Engineer: The site on this putative nickel-responsive regulator from Sutterella poses a mixed chemical problem: a strand whose backbone needs hydrogen-bond partners, beside helices bearing both oily and charged side chains. We start with an 80-residue minibinder.

Target: MQRVTLALTDEAAERFERFIRERGYTNRSEAFRDLLRQADAAERLKDEETPCAAVVSYVYNHHERQLAARMTEHQHEHGDVVHSVMHVHLNHEDCLEAIILFGTAKTVGDVANRILAEAGVRHGSVNAIPLEGAAGHKIPAVAAAEALLHAQAHAHGDAHDHDHAHPHEHGHDHQH

Starting binder: GPSLVQVALELDDDDDDDEDYLFALDLDENGRITALAAAKKNDSGEYDIDVSVNGKEFKLTASSKDEAIAKIAKVIKENQ

Co-folded model of the target and the binder:
Amino acid sequence: MQRVTLALTDEAAERFERFIRERGYTNRSEAFRDLLRQADAAERLKDEETPCAAVVSYVYNHHERQLAARMTEHQHEHGDVVHSVMHVHLNHEDCLEAIILFGTAKTVGDVANRILAEAGVRHGSVNAIPLEGAAGHKIPAVAAAEALLHAQAHAHGDAHDHDHAHPHEHGHDHQH
Amino acid sequence: GPSLVQVALELDDDDDDDEDYLFALDLDENGRITALAAAKKNDSGEYDIDVSVNGKEFKLTASSKDEAIAKIAKVIKENQ
């Protein structure tokens, strides 16, 4: 077992525990890795050239024929970034649409903003993630933390295993 | 001043290299990272530290874990 110390203010510790509880984590290390991933993703998306995928969702009245036509037109005009569209009837008047976009952070953001700015579109939301690229992490402290965590994970195939039947060597009273 | 609470993270790793890693973390009310530090003890027994606070990056060194925690806390407080 590798020792890792996480230092938190009282307020941060409460927020970290709330994050774990509300998201259903059973492992603090997984929660920490997810927080690092979220921070890195948010920073990477600030670079307009970052390849990303996004879900854009919204509600509108599909009986307004001019509005419905304009929503379809946006999807056609941006067909090079619109991957798929899901359309759901919520009730007699309203529909929910979810659109999957692929492109650079700039292009995806611009298309999402145009769609969500249409008069009559309600409850708009954009959720974007960076796609895998060659670039490393944008935040040096995140990069350092991920490197340390990844190095430990990759070492599982290490040929230095000498004795594993019993933790006499140092399995070791690593109580915190 | 702010007090830091230490939390042990269990990693599923069978590495013979018994190194101490130290991370520091601050979150906003939405669970987003506002400050992060990562420190590793080097071969000379000192800590090499990277800190990020509200988009500002810092590099520090410390001669002990306690000194590292104190320096990290100071940088985070000064740059909130």
């Amino acid at each position: 077992m590798q020792r890792v110390t996480l230092a938190l203010t009282d307020e941060a510790a409460e927020r970290f525990e709330r994050f774990i509880r509300e998201r259903g984590y059973t492992n603090r290390s997984e929660a920490f890795r997810d927080l690092l991933r979220q921070a890195d993703a948010a920073e990477r998306l600030k670079d307009e050239e970052t390849p990303c995928a996004a879900v854009v969702s919204y509600v509108y009245n599909h009986h307004e024929r001019q509005l419905a036509a304009r929503m379809t037109e946006h999807q056609h005009e941006h067909g090079d970034v619109v991957h798929s569209v899901m359309h759901v009837h919520l009730n007699h008047e309203d529909c929910l649409e979810a659109i999957i976009l692929f492109g650079t952070a700039k292009t995806v953001g611009d298309v999402a903003n145009r769609i969500l700015a249409e008069a009559g579109v309600r409850h708009g939301s954009v959720n974007a993630i960076p796609l895998e690229g060659a670039a490393g992490h944008k935040i040096p402290a995140v990069a350092a933390a991920e490197a340390l965590l990844h190095a430990q994970a990759h070492a599982h195939g290490d040929a230095h295993d000498h004795d594993h039947a019993h933790p006499h060597e140092h399995g070791h009273d690593h109580q915190h | 001043g702010p007090s830091l609470v230490q939390v042990a993270l269990e990693l599923d790793d069978d590495d013979d290299d018994d190194e101490d890693y130290l991370f520091a973390l601050d979150l906003d009310e939405n669970g987003r990272i506002t400050a992060l530090a990562a420190a590793k003890k080097n071969d000379s027994g000192e800590y090499d530290i990277d800190v990020s606070v509200n988009g500002k990056e810092f590099k520090l060194t410390a001669s002990s874990k306690d000194e590292a925690i104190a320096k990290i806390a100071k940088v985070i407080k000064e740059n909130q």

Analyst: All structures and binding outcomes here are computed, and none is measured. The binder's first two strands pair with the target strand spanning Val4 to Leu8. Each candidate is compared with the parent sequence, meaning the best design so far.

Engineer: What does changing binder leucine 25 to tryptophan do?

Analyst: It is predicted to bind far worse. Leu25, on the second strand, nestles against target Leu6, Leu8 and Phe32 and makes a backbone bond to Ala7. The candidate has no reliable pose, perhaps because the large ring cannot fit there.

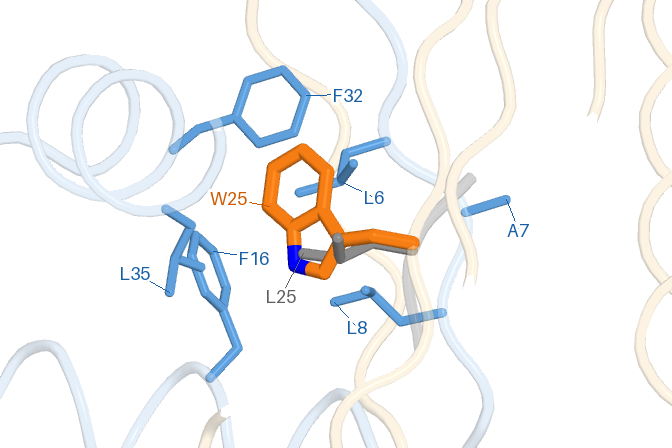
Leucine 25 to tryptophan, overlaid on the parent pose near target Leu6, Leu8 and Phe32, with the old side chain gray, the new one orange and target residues blue. Dashes in these pictures mark polar contacts in a single prediction; the description keeps to bonds found in a majority of the models.

Engineer: And glutamate 29 to arginine?

Analyst: It ranks about the same, so the parent sequence stays. This loop glutamate rests against target Arg15, while arginine only grazes Arg15 and Arg18. Tolerating a charge reversal suggests that the negative charge contributes little.

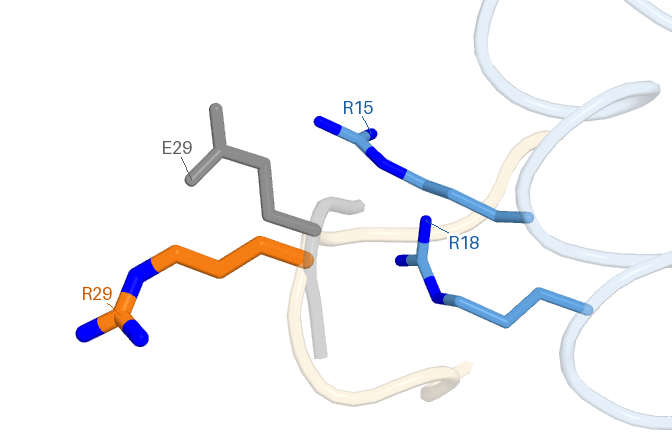
Glutamate 29 to arginine, with target Arg15 and Arg18.

Engineer: Consider glutamine 6 to methionine, aspartate 13 to phenylalanine and aspartate 28 to arginine.

Analyst: That is a far poorer predicted binder. Binder Gln6, on the first strand, contacts target Thr5, while both loop aspartates only brush the target. With no dependable new pose, the contacts cannot identify a culprit.

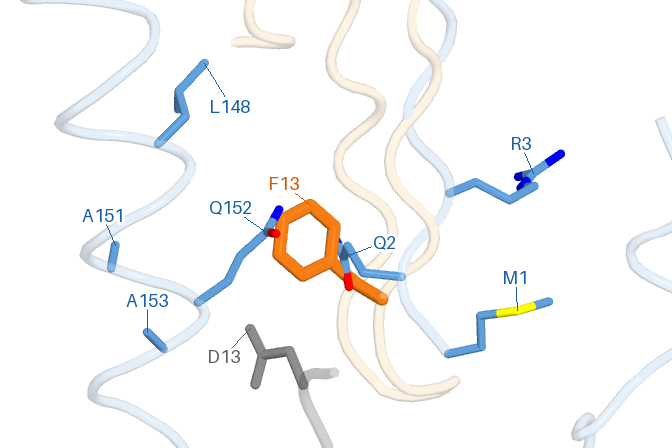
Aspartate 13 to phenylalanine, overlaid on the parent pose near target Met1, Gln2 and Arg3.

Engineer: What about phenylalanine 23 to valine, lysine 40 to aspartate and asparagine 42 to aspartate?

Analyst: The ranking is essentially unchanged, and the edits are dropped. Binder Val23 keeps the backbone bonds and contact with target Val4 and Phe32, and adds Leu6, but loses the ring's reach to Ala145, Leu148 and Leu149. Binder position 40 loses target Leu148, and 42 has no lasting contact either way. Preserved strand pairing may explain the tolerance.

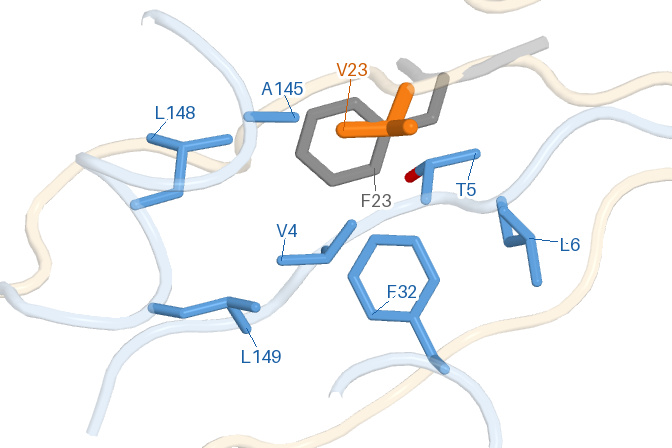
Phenylalanine 23 to valine, with target Val4, Leu6, Phe32, Ala145, Leu148 and Leu149.

Engineer: Take alanine 8 to glutamate, leucine 22 to asparagine and leucine 25 to asparagine.

Analyst: The candidate ranks far worse and cannot be placed reliably. Binder Ala8 skims target Val4, and the two leucines meet target Thr5 and the oily patch around Phe32. Burying a polar amide in that patch is plausibly costly, though any of these edits could contribute.

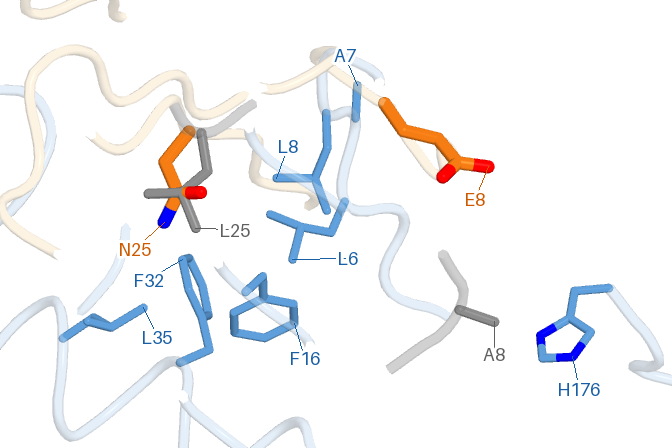
Leucine 25 to asparagine and alanine 8 to glutamate, overlaid on the parent pose with target Leu6, Leu8 and Phe32.

Engineer: How does alanine 38 to arginine fare?

Analyst: It is a better predicted binder and becomes the parent sequence. On the third strand, alanine lies against target Ala144 and Ala145. Arginine instead forms a salt bridge with target Glu146 and leans on Leu149, suiting its charged tip and oily stem. The pose also shifts, adding a backbone bond between binder Leu11 and target Gln2, so the salt bridge may be only part of the gain.

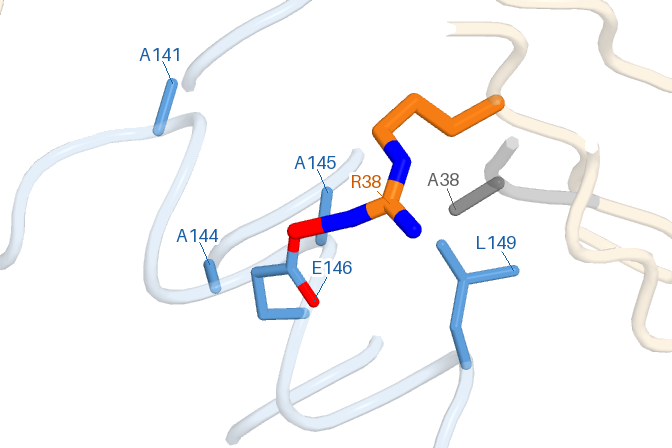
Alanine 38 to arginine, with target Ala144, Ala145, Glu146 and Leu149.

Engineer: Then glutamate 19 to leucine?

Analyst: Predicted binding holds level, and the edit is left out. The loop glutamate has no persistent contact, and leucine merely brushes target Gln2 and Arg3, probably burying too little surface to matter.

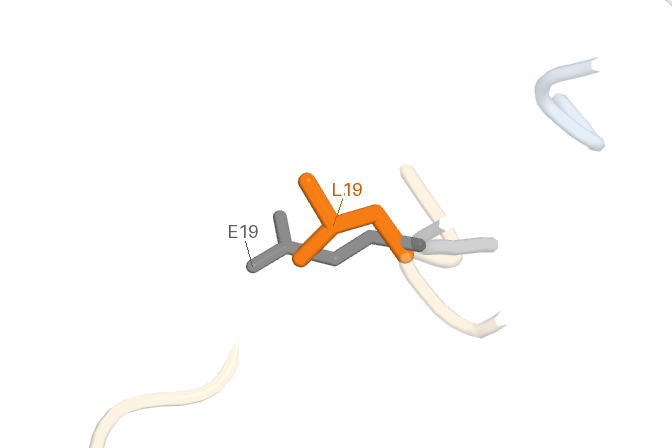
Glutamate 19 to leucine, with no target residue close enough to be drawn.

Engineer: Suppose we change glutamate 10 to aspartate, alanine 37 to aspartate and aspartate 50 to glutamine.

Analyst: The combination is expected to hurt. Binder Asp10 preserves contact with target Met1 and the backbone bond to Ser29. Binder position 50 loosens its hold on target Leu149, and Asp37 puts a charge near that leucine. Either could be unfavorable, but neither is isolated.

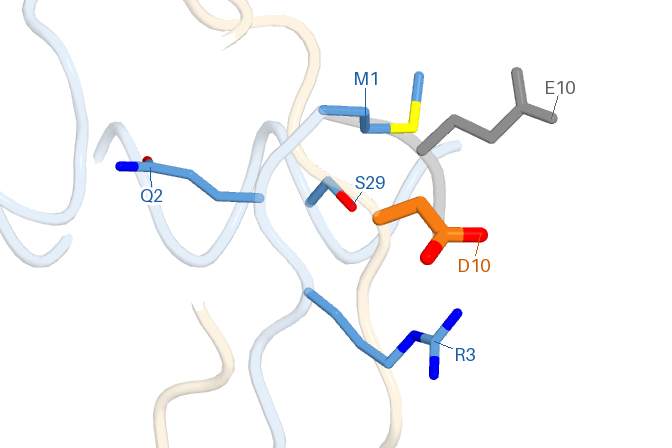
Glutamate 10 to aspartate, with target Met1, Arg3 and Ser29.

Engineer: What happens with valine 7 to alanine, phenylalanine 23 to valine and serine 52 to tyrosine?

Analyst: They are predicted to bind far worse together. Binder positions 7 and 23 keep their backbone bonds, though Val23 loses target Ala145. Binder Tyr52, on the fourth strand, adds hydrogen bonds to target Gln152 and His156, so new contacts guarantee nothing. Val23 is tolerated in the earlier combination; shrinking both strand residues may leave too much empty space.

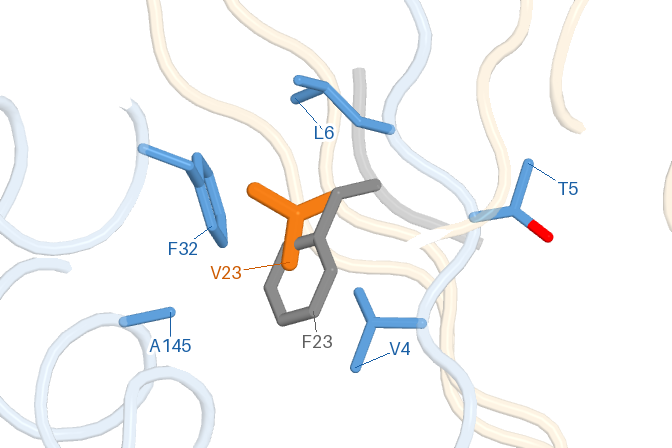
Phenylalanine 23 to valine, with target Val4, Phe32 and Ala145.

Engineer: And aspartate 13 to glutamate, aspartate 50 to threonine and lysine 59 to glutamate?

Analyst: They rank alongside the parent sequence, which stays. Binder Glu13 keeps contact with target Pro140 and Ala141 and adds a salt bridge to Arg37. Binder Thr50 still meets target Leu149, and Glu59 hardly reaches the target. Binder Arg38 loses target Leu149, so gains and losses may cancel.

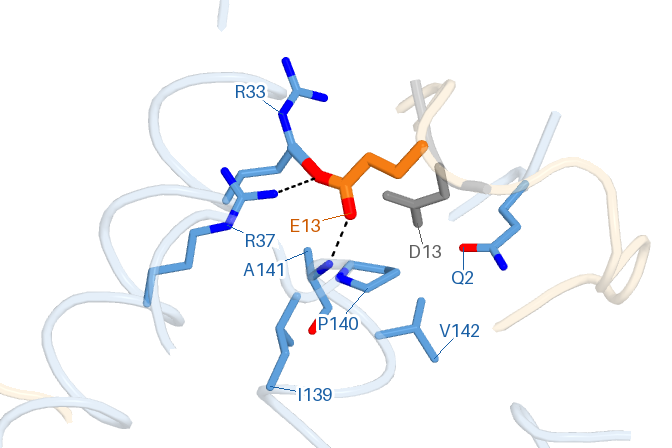
Aspartate 13 to glutamate, with target Arg37, Pro140 and Ala141.

Engineer: How about aspartate 20 to serine?

Analyst: Predicted binding scarcely changes, so Asp20 stays. Serine gives up this loop's salt bridge to target Arg3, while binder Glu19 gains a backbone bond to that arginine. The bridge appears dispensable, perhaps because the new bond compensates.

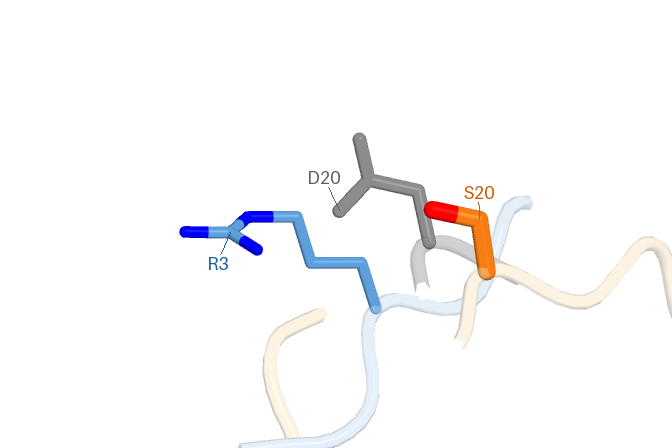
Aspartate 20 to serine, with target Arg3.

Engineer: Consider glutamine 6 to leucine, phenylalanine 23 to leucine and serine 52 to phenylalanine.

Analyst: This is a much poorer predicted binder, with no trustworthy pose. In the parent sequence, Gln6 meets target Thr5, Phe23 covers target Val4, Phe32 and Ala145, and Ser52 skims target Leu149. Both candidates with an oily residue at 6 rank far worse, as do both with a ring at 52, but other edits always accompany them.

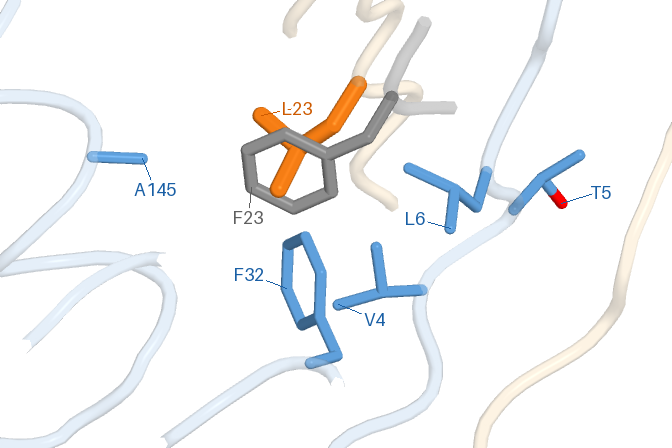
Phenylalanine 23 to leucine, overlaid on the parent pose with target Val4, Phe32 and Ala145.

Engineer: What does valine 7 to glutamate do?

Analyst: It is expected to help, and it joins Arg38 in the parent sequence. Valine supplies a backbone bond to target Leu6. Glutamate keeps that and forms a salt bridge with target Arg28, suggesting that a longer side chain can use partners valine misses in this pose.

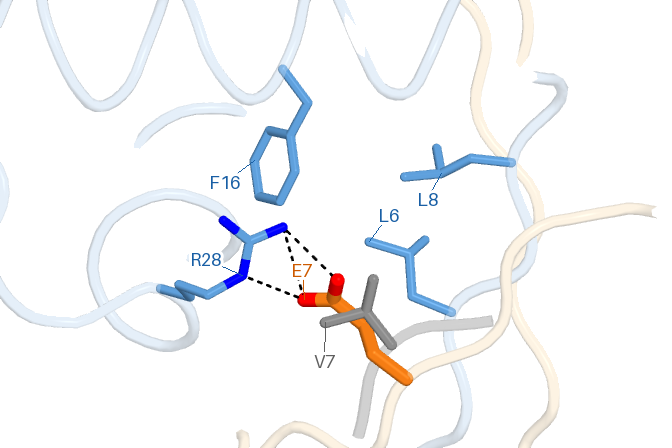
Valine 7 to glutamate, with target Leu6 and Arg28.

Engineer: Take glutamate 7 to tyrosine, glutamate 10 to aspartate and aspartate 13 to tyrosine.

Analyst: The candidate ranks better, and all three edits carry forward. Binder Tyr7 trades the salt bridge for contact with target Leu6, Leu8, Phe16 and Arg28, plus a hydrogen bond to Glu17. A ring with a hydroxyl suits that mixed surface. Binder Asp10 gains a salt bridge to target Arg3, and Tyr13 moves from target Met1 to Gln2, Val4 and Val142. This comparison cannot divide the credit.

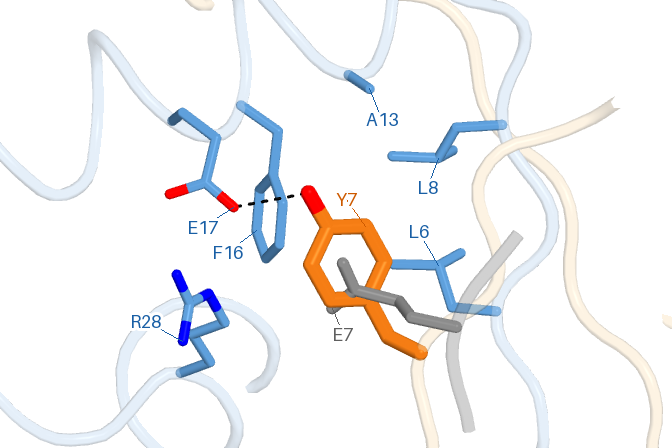
Glutamate 7 to tyrosine, with target Leu6, Leu8, Phe16, Glu17 and Arg28.

Engineer: And glutamate 29 to alanine?

Analyst: It is neither a better nor a poorer predicted binder, so Glu29 remains. Its backbone bond to target Arg18 gives way to glancing contact with Arg15 and Arg18. As with arginine here, the side chain seems to matter little.

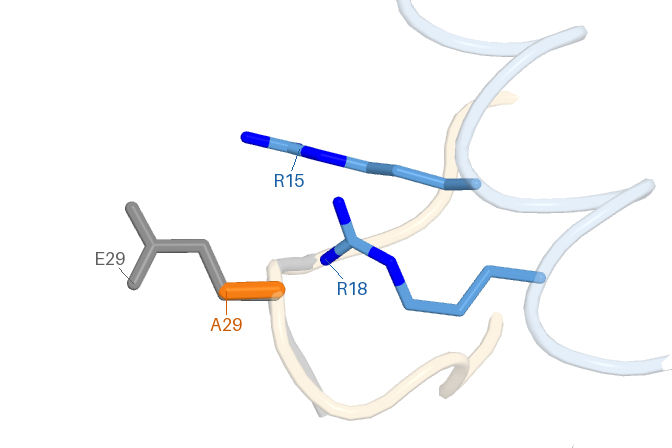
Glutamate 29 to alanine, with target Arg15 and Arg18.

Engineer: What about tyrosine 13 to aspartate?

Analyst: It is predicted to bind worse, so Tyr13 stays. Aspartate meets target Pro140 and bonds to the Ala141 backbone, but abandons Gln2, Val4 and Val142. This single edit shows that tyrosine is favored over aspartate in this parent sequence, probably because its ring covers those valines.

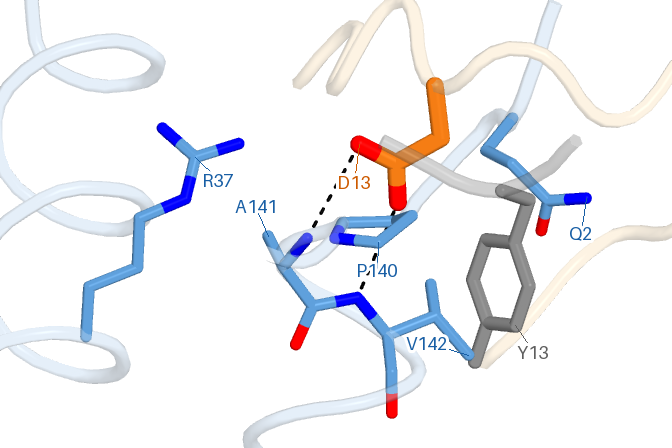
Tyrosine 13 to aspartate, with the old binder overlaid on the new pose near target Gln2, Pro140, Ala141 and Val142.

Engineer: Which design is best overall?

Analyst: The one carrying Tyr7, Asp10, Tyr13 and Arg38. It is a far better predicted binder than the start, with a confidently modelled interface.

Final binder: GPSLVQYALDLDYDDDDDEDYLFALDLDENGRITALARAKKNDSGEYDIDVSVNGKEFKLTASSKDEAIAKIAKVIKENQ

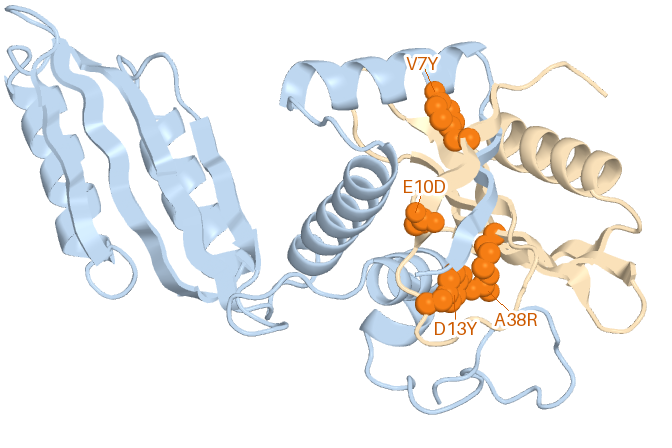
The final complex, with the target pale blue, the binder pale orange and side chains that differ from the start as orange spheres.

Engineer: So what does this target want from a binder?

Analyst: The predictions favor backbone pairing along the target strand from Gln2 to Leu8, with hydrophobic binder residues Leu9, Leu11, Phe23 and Leu25 gathered around target Phe32. They favor arginine at binder position 38, facing target Glu146, and tyrosine at 13, over target Val4 and Val142. At binder position 7, glutamate improves on valine, and the best design has tyrosine there alongside Asp10, although their separate contributions are unknown. Binder loop positions 19, 20 and 29 tolerate the edits tried.

The predictions disfavor tryptophan at binder position 25 and a return to aspartate at 13. Less certainly, because the edits come in groups, they argue against a polar residue at 25, oily residues at 6 and aromatic rings at 52.